User: The target is the PepSY-like domain-containing protein from Chitinophagaceae, and the binder is an 89-residue minibinder.
Target sequence: MKKIIIGLCLLSATTMMYAKDLKTRYTPEKNVPMSVKERFHRDYPDASAIHWKYNDGRWDASFRKMDGNIEMTSCYDAKGHHIDSRVPIAGTAVPDKVMHRLNEKYAGRYAHRYTKIERPMKRDLYQVKVKEQGAYRNLYLDKRGHERDYASR
Starting binder sequence: SRRDLVDEIFDIFAEVWQDIEDDVDDDDDDEDGEEAVGELLRRFKARVLQSPSALPPSVVRALLRALRKAKNVEDAGDLAYDFREEVSD

Predicted starting complex, target first:
């Protein structure tokens, strides 16, 4: 008597894109510095579905990589320098020491959605939302499970 | 362009840096930091010499000078990152 109903959720792509534009202010590509666009396409020559945002002197490219299997964000300064890339990752890809620290200090009080922050010439960080004193905040851990300061955007 | 050549210097450094960082054992990367920096600089210099581009020697030398005080690979990465910001002004 159980039926798995795989309902095709026919959310109009146009409607979802329009609602997203209303909540997230995208920057037209023509307003992105050429140096930023040139660096981005060098870094990600196969990127698709590219959308740009401007935040306080920095440009974020949101895009799909590897035939749409990975959706990520890459951030650049006005001179076209790569600042970081934010990559959603599975829990199995999170270093064991990071998971140990999360479970030691935040057992049951963290979201099971993980973001890897990749930076040129700097160690990777792992971002997780944790609940502290009734409020959520971003926690940033290095691969050894040590907490680091990092500016969220 | 000159900007592209400076970018190549830092791209070379970042590649070598990442290779060494990937090879460092999590338990060992605190101990022999100066030895790892030495290897980093040796590989970086070799890669610069292999480049077919006319990389600006003054920028390479200034980067190497900024890295002389690096205590470990992480510190070297931070110093190179800061130097990149200075040169780009």
């Amino acid at each position: 008597m159980k039926k798995i109903i795989i309902g095709l959720c026919l959310l109009s792509a146009t409607t979802m894109m329009y609602a997203k534009d209303l909540k997230t202010r995208y920057t037209p590509e023509k307003n992105v510095p050429m140096s930023v666009k040139e660096r981005f396409h060098r870094d990600y020559p196969d990127a698709s579905a590219i959308h740009w945002k401007y935040n306080d002197g920095r440009w974020d490219a949101s895009f799909r990589k590897m035939d749409g299997n990975i959706e990520m964000t890459s951030c650049y300064d006005a001179k076209g320098h790569h600042i970081d890339s934010r990559v959603p990752i599975a829990g199995t890809a999170v270093p064991d020491k990071v998971m140990h620290r999360l479970n030691e200090k935040y057992a049951g009080r963290y979201a099971h959605r993980y973001t890897k922050i990749e930076r040129p010439m700097k160690r990777d960080l792992y971002q997780v939302k944790v609940k502290e004193q009734g409020a959520y905040r971003n926690l940033y851990l290095d691969k050894r499970g040590h907490e680091r300061d990092y500016a969220s955007r | 362009s000159r900007r592209d050549l400076v970018d190549e210097i830092f791209d070379i450094f970042a590649e070598v840096w990442q290779d060494i960082e990937d090879d460092v054992d999590d338990d060992d990367d605190d101990e022999d930091g100066e030895e790892a920096v030495g290897e980093l600089l040796r590989r970086f210099k070799a890669r610069v010499l292999q480049s077919p581009s006319a990389l600006p020697p003054s920028v390479v030398r200034a980067l190497l000078r900024a890295l002389r005080k690096a205590k470990n690979v992480e510190d070297a990465g931070d110093l190179a990152y800061d130097f990149r910001e200075e040169v780009s002004d």
All effects discussed here come from structures predicted by computer and scored at the binding interface; none are measured. The first mutant is D11L, in the binder's helix 1. What does it do?

Reply: Predicted affinity falls by a large margin, so D11 stays. In the starting model, D11 forms a salt bridge with the target's R39. L11 only grazes R39 and R42. Leucine has no charge to offer an arginine, which probably accounts for much of the loss.

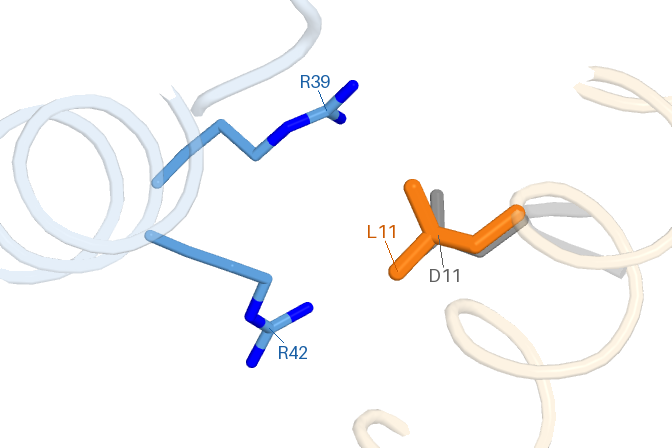
Close-up of D11L, with the old side chain in gray, the new one in orange and target residues R39 and R42 in blue. The close-ups each come from a single predicted structure, whose polar contacts are dashed; the description keeps to bonds found in a majority of the models.

User: What about Y81L, in the binder's helix 4?

Reply: The score hardly moves, and the working design keeps Y81. Both side chains rest against the target's M121 and K122. Elsewhere, the binder's E74 loses its contact with R123 and R84 its contact with M121. Leucine is smaller but still greasy, so it can probably stand in for tyrosine beside a methionine.

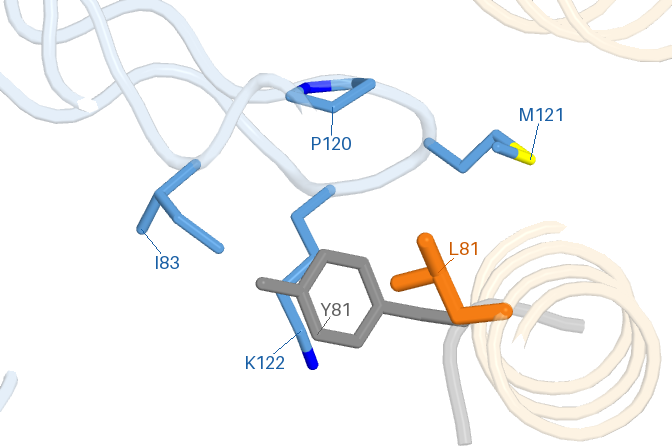
Close-up of Y81L, with target residues I83, P120, M121 and K122.

User: Next is E74K, also in helix 4, which swaps a negative charge for a positive one.

Reply: It comes out about level, and E74 is retained. E74 makes salt bridges with the target's R123 and R148; K74 loses both but still lies against R123. A charge reversal here might be expected to hurt. One possible reason it doesn't is that the binder's E21 and D29 also pair with R123 in the starting model.

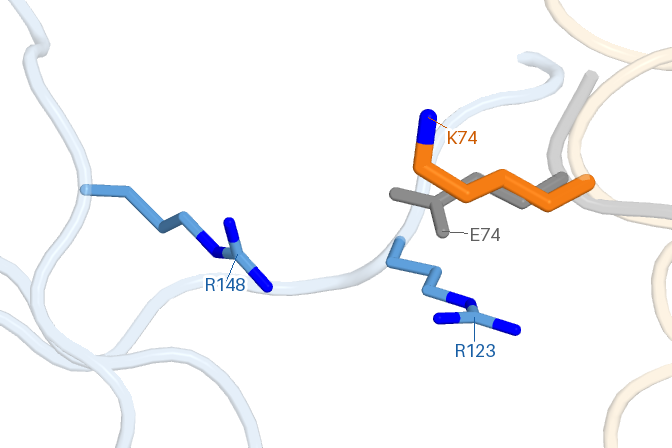
Close-up of E74K, with target residues R123 and R148.

User: Now a double mutant, D11T with A80W. A80 is a small residue in helix 4, with only slight contact to M121.

Reply: The pair is computed to be strongly unfavorable, and neither mutation is kept. The model no longer places either new side chain reliably, so there are no contacts to compare. T11 lacks the charge that D11 uses to hold R39, and W80 is far bulkier than alanine. Either could be at fault, and this mutant cannot separate them.

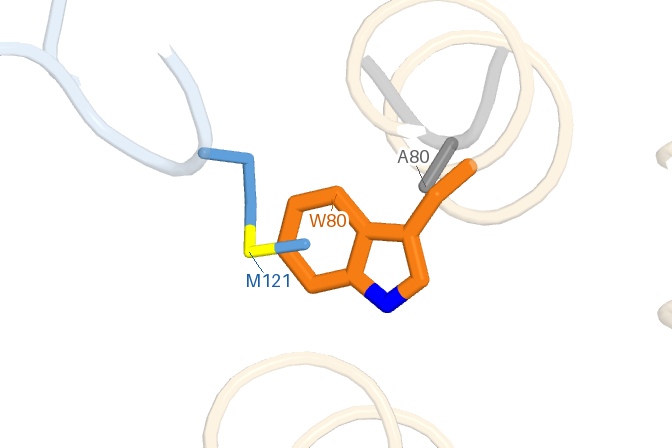
Close-up of A80W from the double mutant, with target residue M121.

User: D11E keeps the negative charge at position 11 and makes the side chain longer. How does it fare?

Reply: It is inferior by the score, plainly but less severely than D11L, so D11 remains. The salt bridge survives but moves from R39 to R42, and the binder's E85 loses its hydrogen bond to the target's H81. Charge alone does not seem to be enough here; the shorter acid probably fits better.

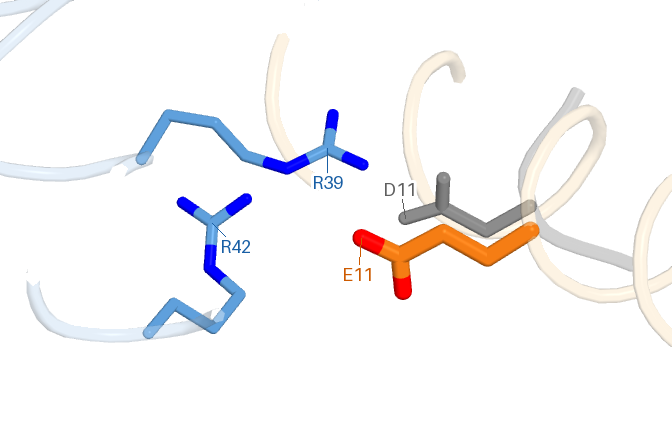
Close-up of D11E, with target residues R39 and R42.

User: And D11Q, which is polar but uncharged?

Reply: Predicted affinity drops sharply, and the working design is unchanged. The D11 salt bridge with R39 has no replacement, because Q11 is not placed with confidence. Glutamine can hydrogen-bond but carries no charge, which is the likely weakness beside an arginine.

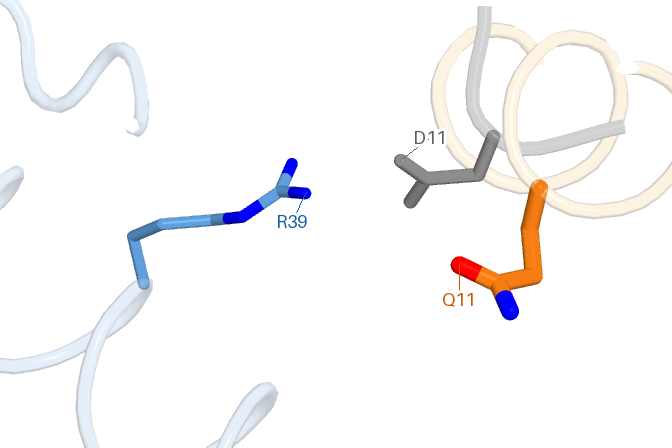
Close-up of D11Q, with target residue R39.

User: The next mutant combines E21K, in helix 1, with D78E, in helix 4.

Reply: Together they are far inferior by the score, and both are dropped. E21 lies against R123 and forms salt bridges with R123 and K143. K21 pairs with the target's D124 instead. E78 keeps the salt bridge D78 had with K122, and D11 gains one with R42. Placing a lysine near R123 and K143 probably invites repulsion, though the mutations were not tested apart.

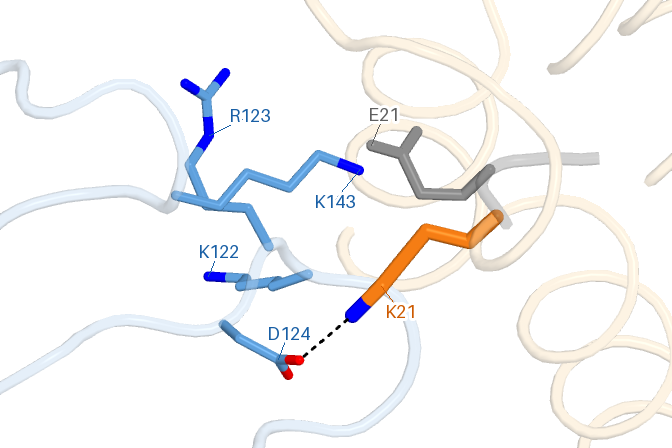
Close-up of E21K from the double mutant, with target residues K122, R123, D124 and K143.

User: D26V puts a greasy residue in the binder's acidic loop. Does that matter?

Reply: Not noticeably: the score is about equal, and D26 stays. The aspartate has only light contact with K97, K143 and R144. V26 sits more firmly against all three, and its backbone hydrogen-bonds to R144. That added contact may offset the lost negative charge.

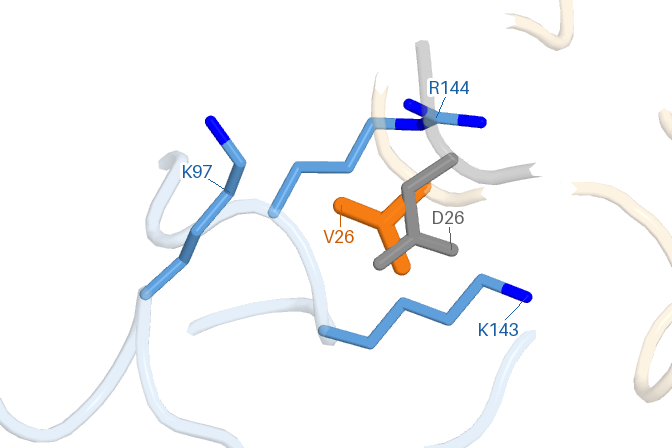
Close-up of D26V, with target residues K97, K143 and R144.

User: A80Y then tests a large aromatic at position 80 on its own.

Reply: It is computed to be highly unfavorable, so A80 is kept. The alanine touches M121 only lightly, while Y80 has no dependable placement in the model. Tyrosine might seem a good partner for methionine, but its bulk is probably too much for this spot.

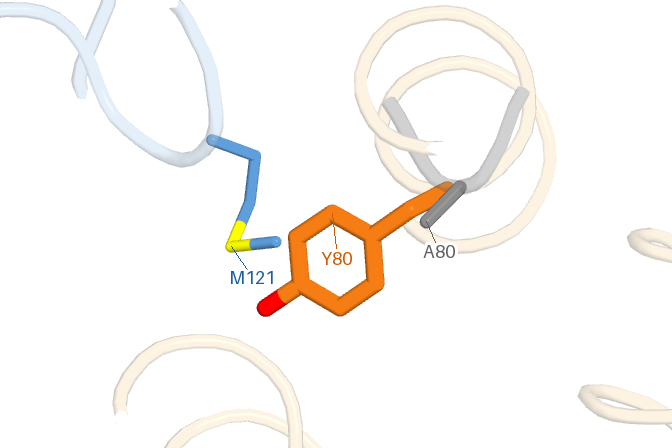
Close-up of A80Y, with target residue M121.

User: E85D shortens an acid near the end of helix 4. What happens?

Reply: Predicted affinity rises, and D85 joins the working design. E85 hydrogen-bonds to H81 but sits close to the target's D77, which is also negative. D85 remains near D77, while its backbone now hydrogen-bonds to K79. One hydrogen bond has replaced another, so the contacts don't clearly explain the gain.

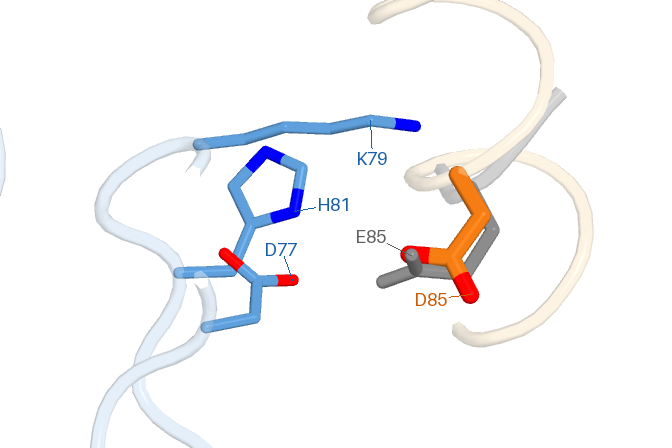
Close-up of E85D, with target residues D77, K79 and H81.

User: With D85 in place, does Y81L behave any differently?

Reply: No, it again scores about the same, and Y81 stays. Leucine touches M121 and K122 just as tyrosine does, and this time the binder's A14 also reaches M121. As before, a greasy side chain of either size seems to serve.

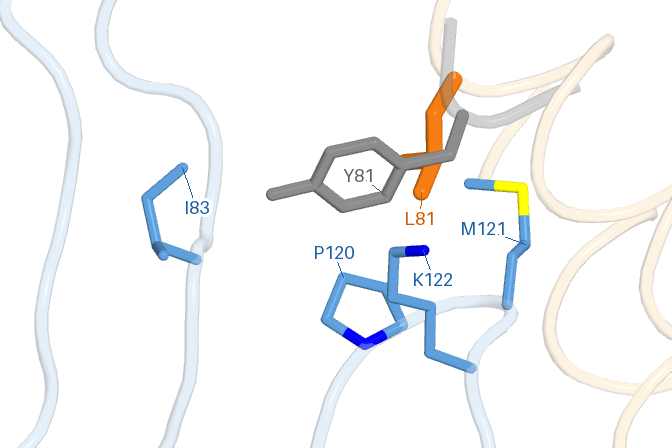
Close-up of Y81L in the updated working design, with target residues I83, P120, M121 and K122.

User: Now two loop mutations at once, D25K and D28E.

Reply: The pair makes no real difference to the score, and neither is adopted. D25 and D28 both have slight contact with R144. K25 does no more, while E28 forms a salt bridge with R144. The new ion pair may be offset by the positive charge added at position 25, but only the combination was modelled.

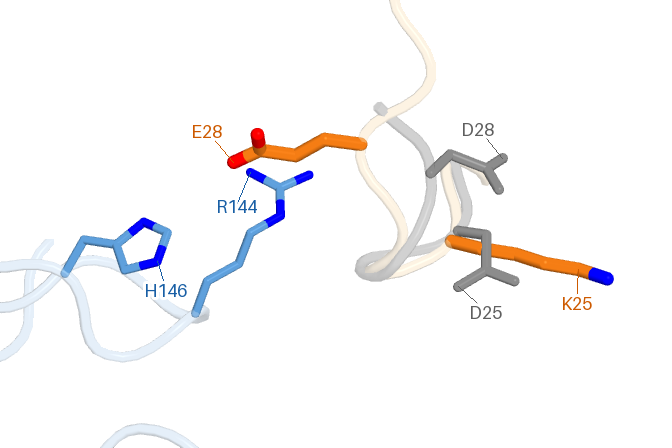
Close-up of D28E and D25K, with target residues R144 and H146.

User: Next, D7F in helix 1 together with D78E in helix 4.

Reply: This mutant is much inferior by the score, and both positions stay as they were. D7 has a salt bridge with R42, and D78 has one with K122. Neither replacement is placed reliably. Phenylalanine cannot pair with an arginine, so D7F is a plausible culprit, but the mutant doesn't isolate it.

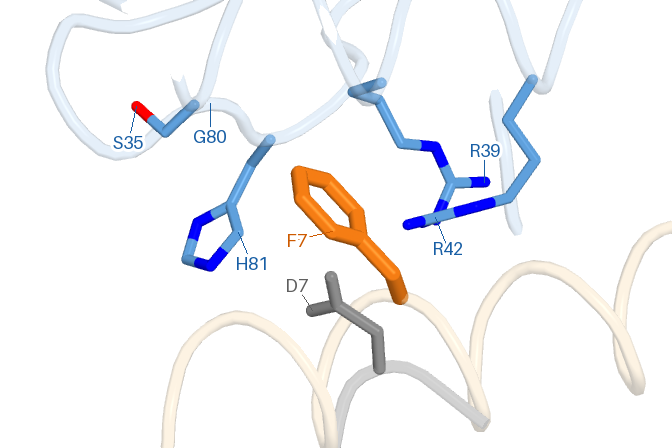
Close-up of D7F laid onto the earlier design's pose, with target residues S35, R39, R42, G80 and H81.

User: What does D26E do, back in the loop?

Reply: Very little: the score stays level, and D26 is retained. In the current model, D26 forms a salt bridge with K143. E26 forms one with R144 instead. Trading one positive partner for another probably leaves the balance much as it was.

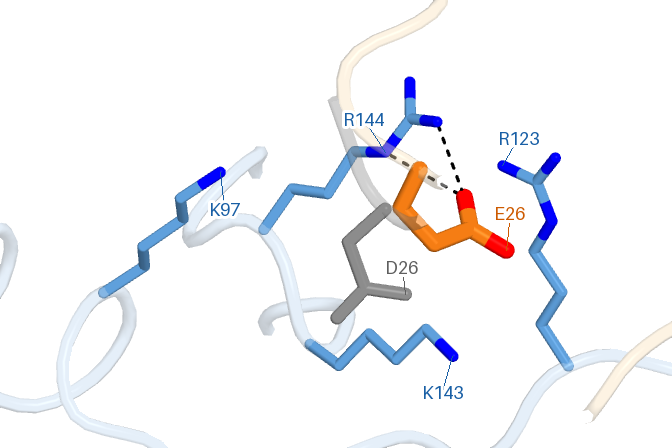
Close-up of D26E, with target residues K97, R123, K143 and R144.

User: E8D shortens another acid, this time in helix 1.

Reply: It is superior by the score, and D8 is carried forward. E8 has no steady contact with the target, whereas D8 forms a salt bridge with R42. The binder's R3 also gains a hydrogen bond to the backbone of K79. In exchange, D7 loses its salt bridge with R42 and S88 its contact with K79. The shorter acid probably suits R42 better from this position.

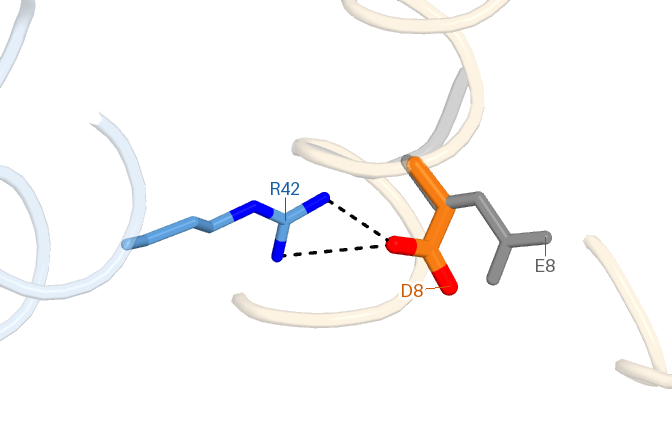
Close-up of E8D, with target residue R42.

User: Then W17Y in helix 1, paired with D25L in the loop.

Reply: Predicted affinity rises, and both mutations enter the working design. W17 touches M121, K122 and R123; Y17 keeps the first two. D25 has only slight contact with R144, while L25 makes backbone hydrogen bonds to K143 and R144. Around them, F10 reaches M121, A14 reaches P120, and Q18 hydrogen-bonds to the backbone of R119. E74 loses its contact with R123 and Y81 its contact with K122. The smaller aromatic may let helix 1 settle closer, but the gain belongs to the pair.

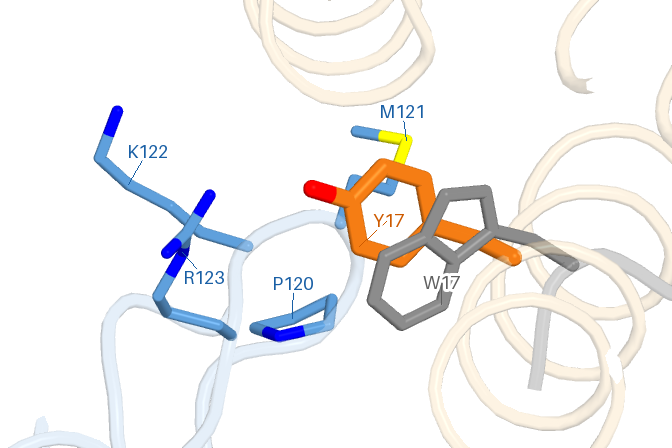
Close-up of W17Y from the double mutant, with target residues P120, M121, K122 and R123.

User: And D22E, also in helix 1?

Reply: It is neutral by the score, so D22 stays. Both acids have only slight contact with K143. E74 picks up a salt bridge with K122, yet the score doesn't reflect it. A residue this lightly engaged probably has little influence either way.

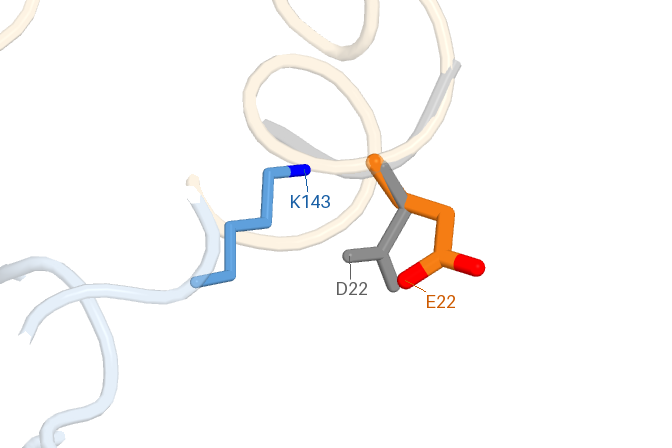
Close-up of D22E, with target residue K143.

User: Which design ends up best, and what does this target want from a binder?

Reply: The best is the working design carrying E85D, E8D, W17Y and D25L, and it is far superior to the start by the score.
Final binder sequence: SRRDLVDDIFDIFAEVYQDIEDDVLDDDDDEDGEEAVGELLRRFKARVLQSPSALPPSVVRALLRALRKAKNVEDAGDLAYDFRDEVSD

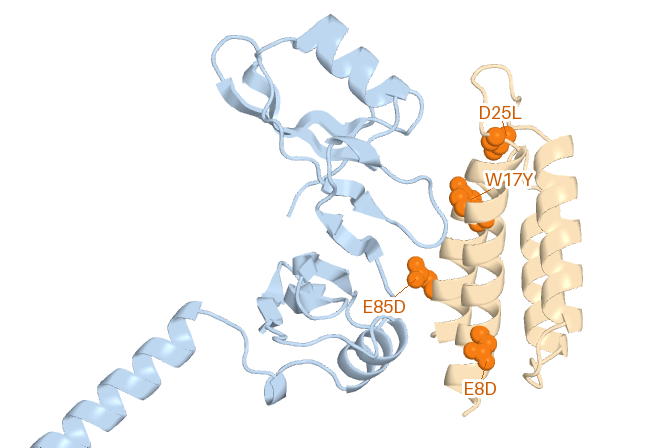
The whole final complex, with the target in pale blue, the binder in pale orange and the side chains that differ from the start as orange spheres.

The predictions favor a binder that answers a positively charged surface with well-placed acids. In the final model, D7, D8 and D11 pair with R39 and R42, D78 with K122, E74 with R123, and D28 with K97. Position 11 is the strictest: leucine and glutamine score far worse, and even glutamate loses ground, so aspartate is the choice there.

Among these charges, M121 wants greasy or aromatic company, supplied by F10, F13, Y17 and Y81. Leucine does as well as tyrosine at 81. Position 80 should stay small, since tyrosine there is heavily penalized.

Acid length is worth testing: aspartate beats glutamate at 8, 11 and 85, but the two score alike at 22 and 26. The loop is forgiving, and V26 is also tolerated.

What to avoid is a lost charge at D11 or bulk at A80. A lysine at 21 or a phenylalanine at 7 also looks risky, though each was tried only alongside D78E. Not every charge is critical, however, as E74K costs almost nothing.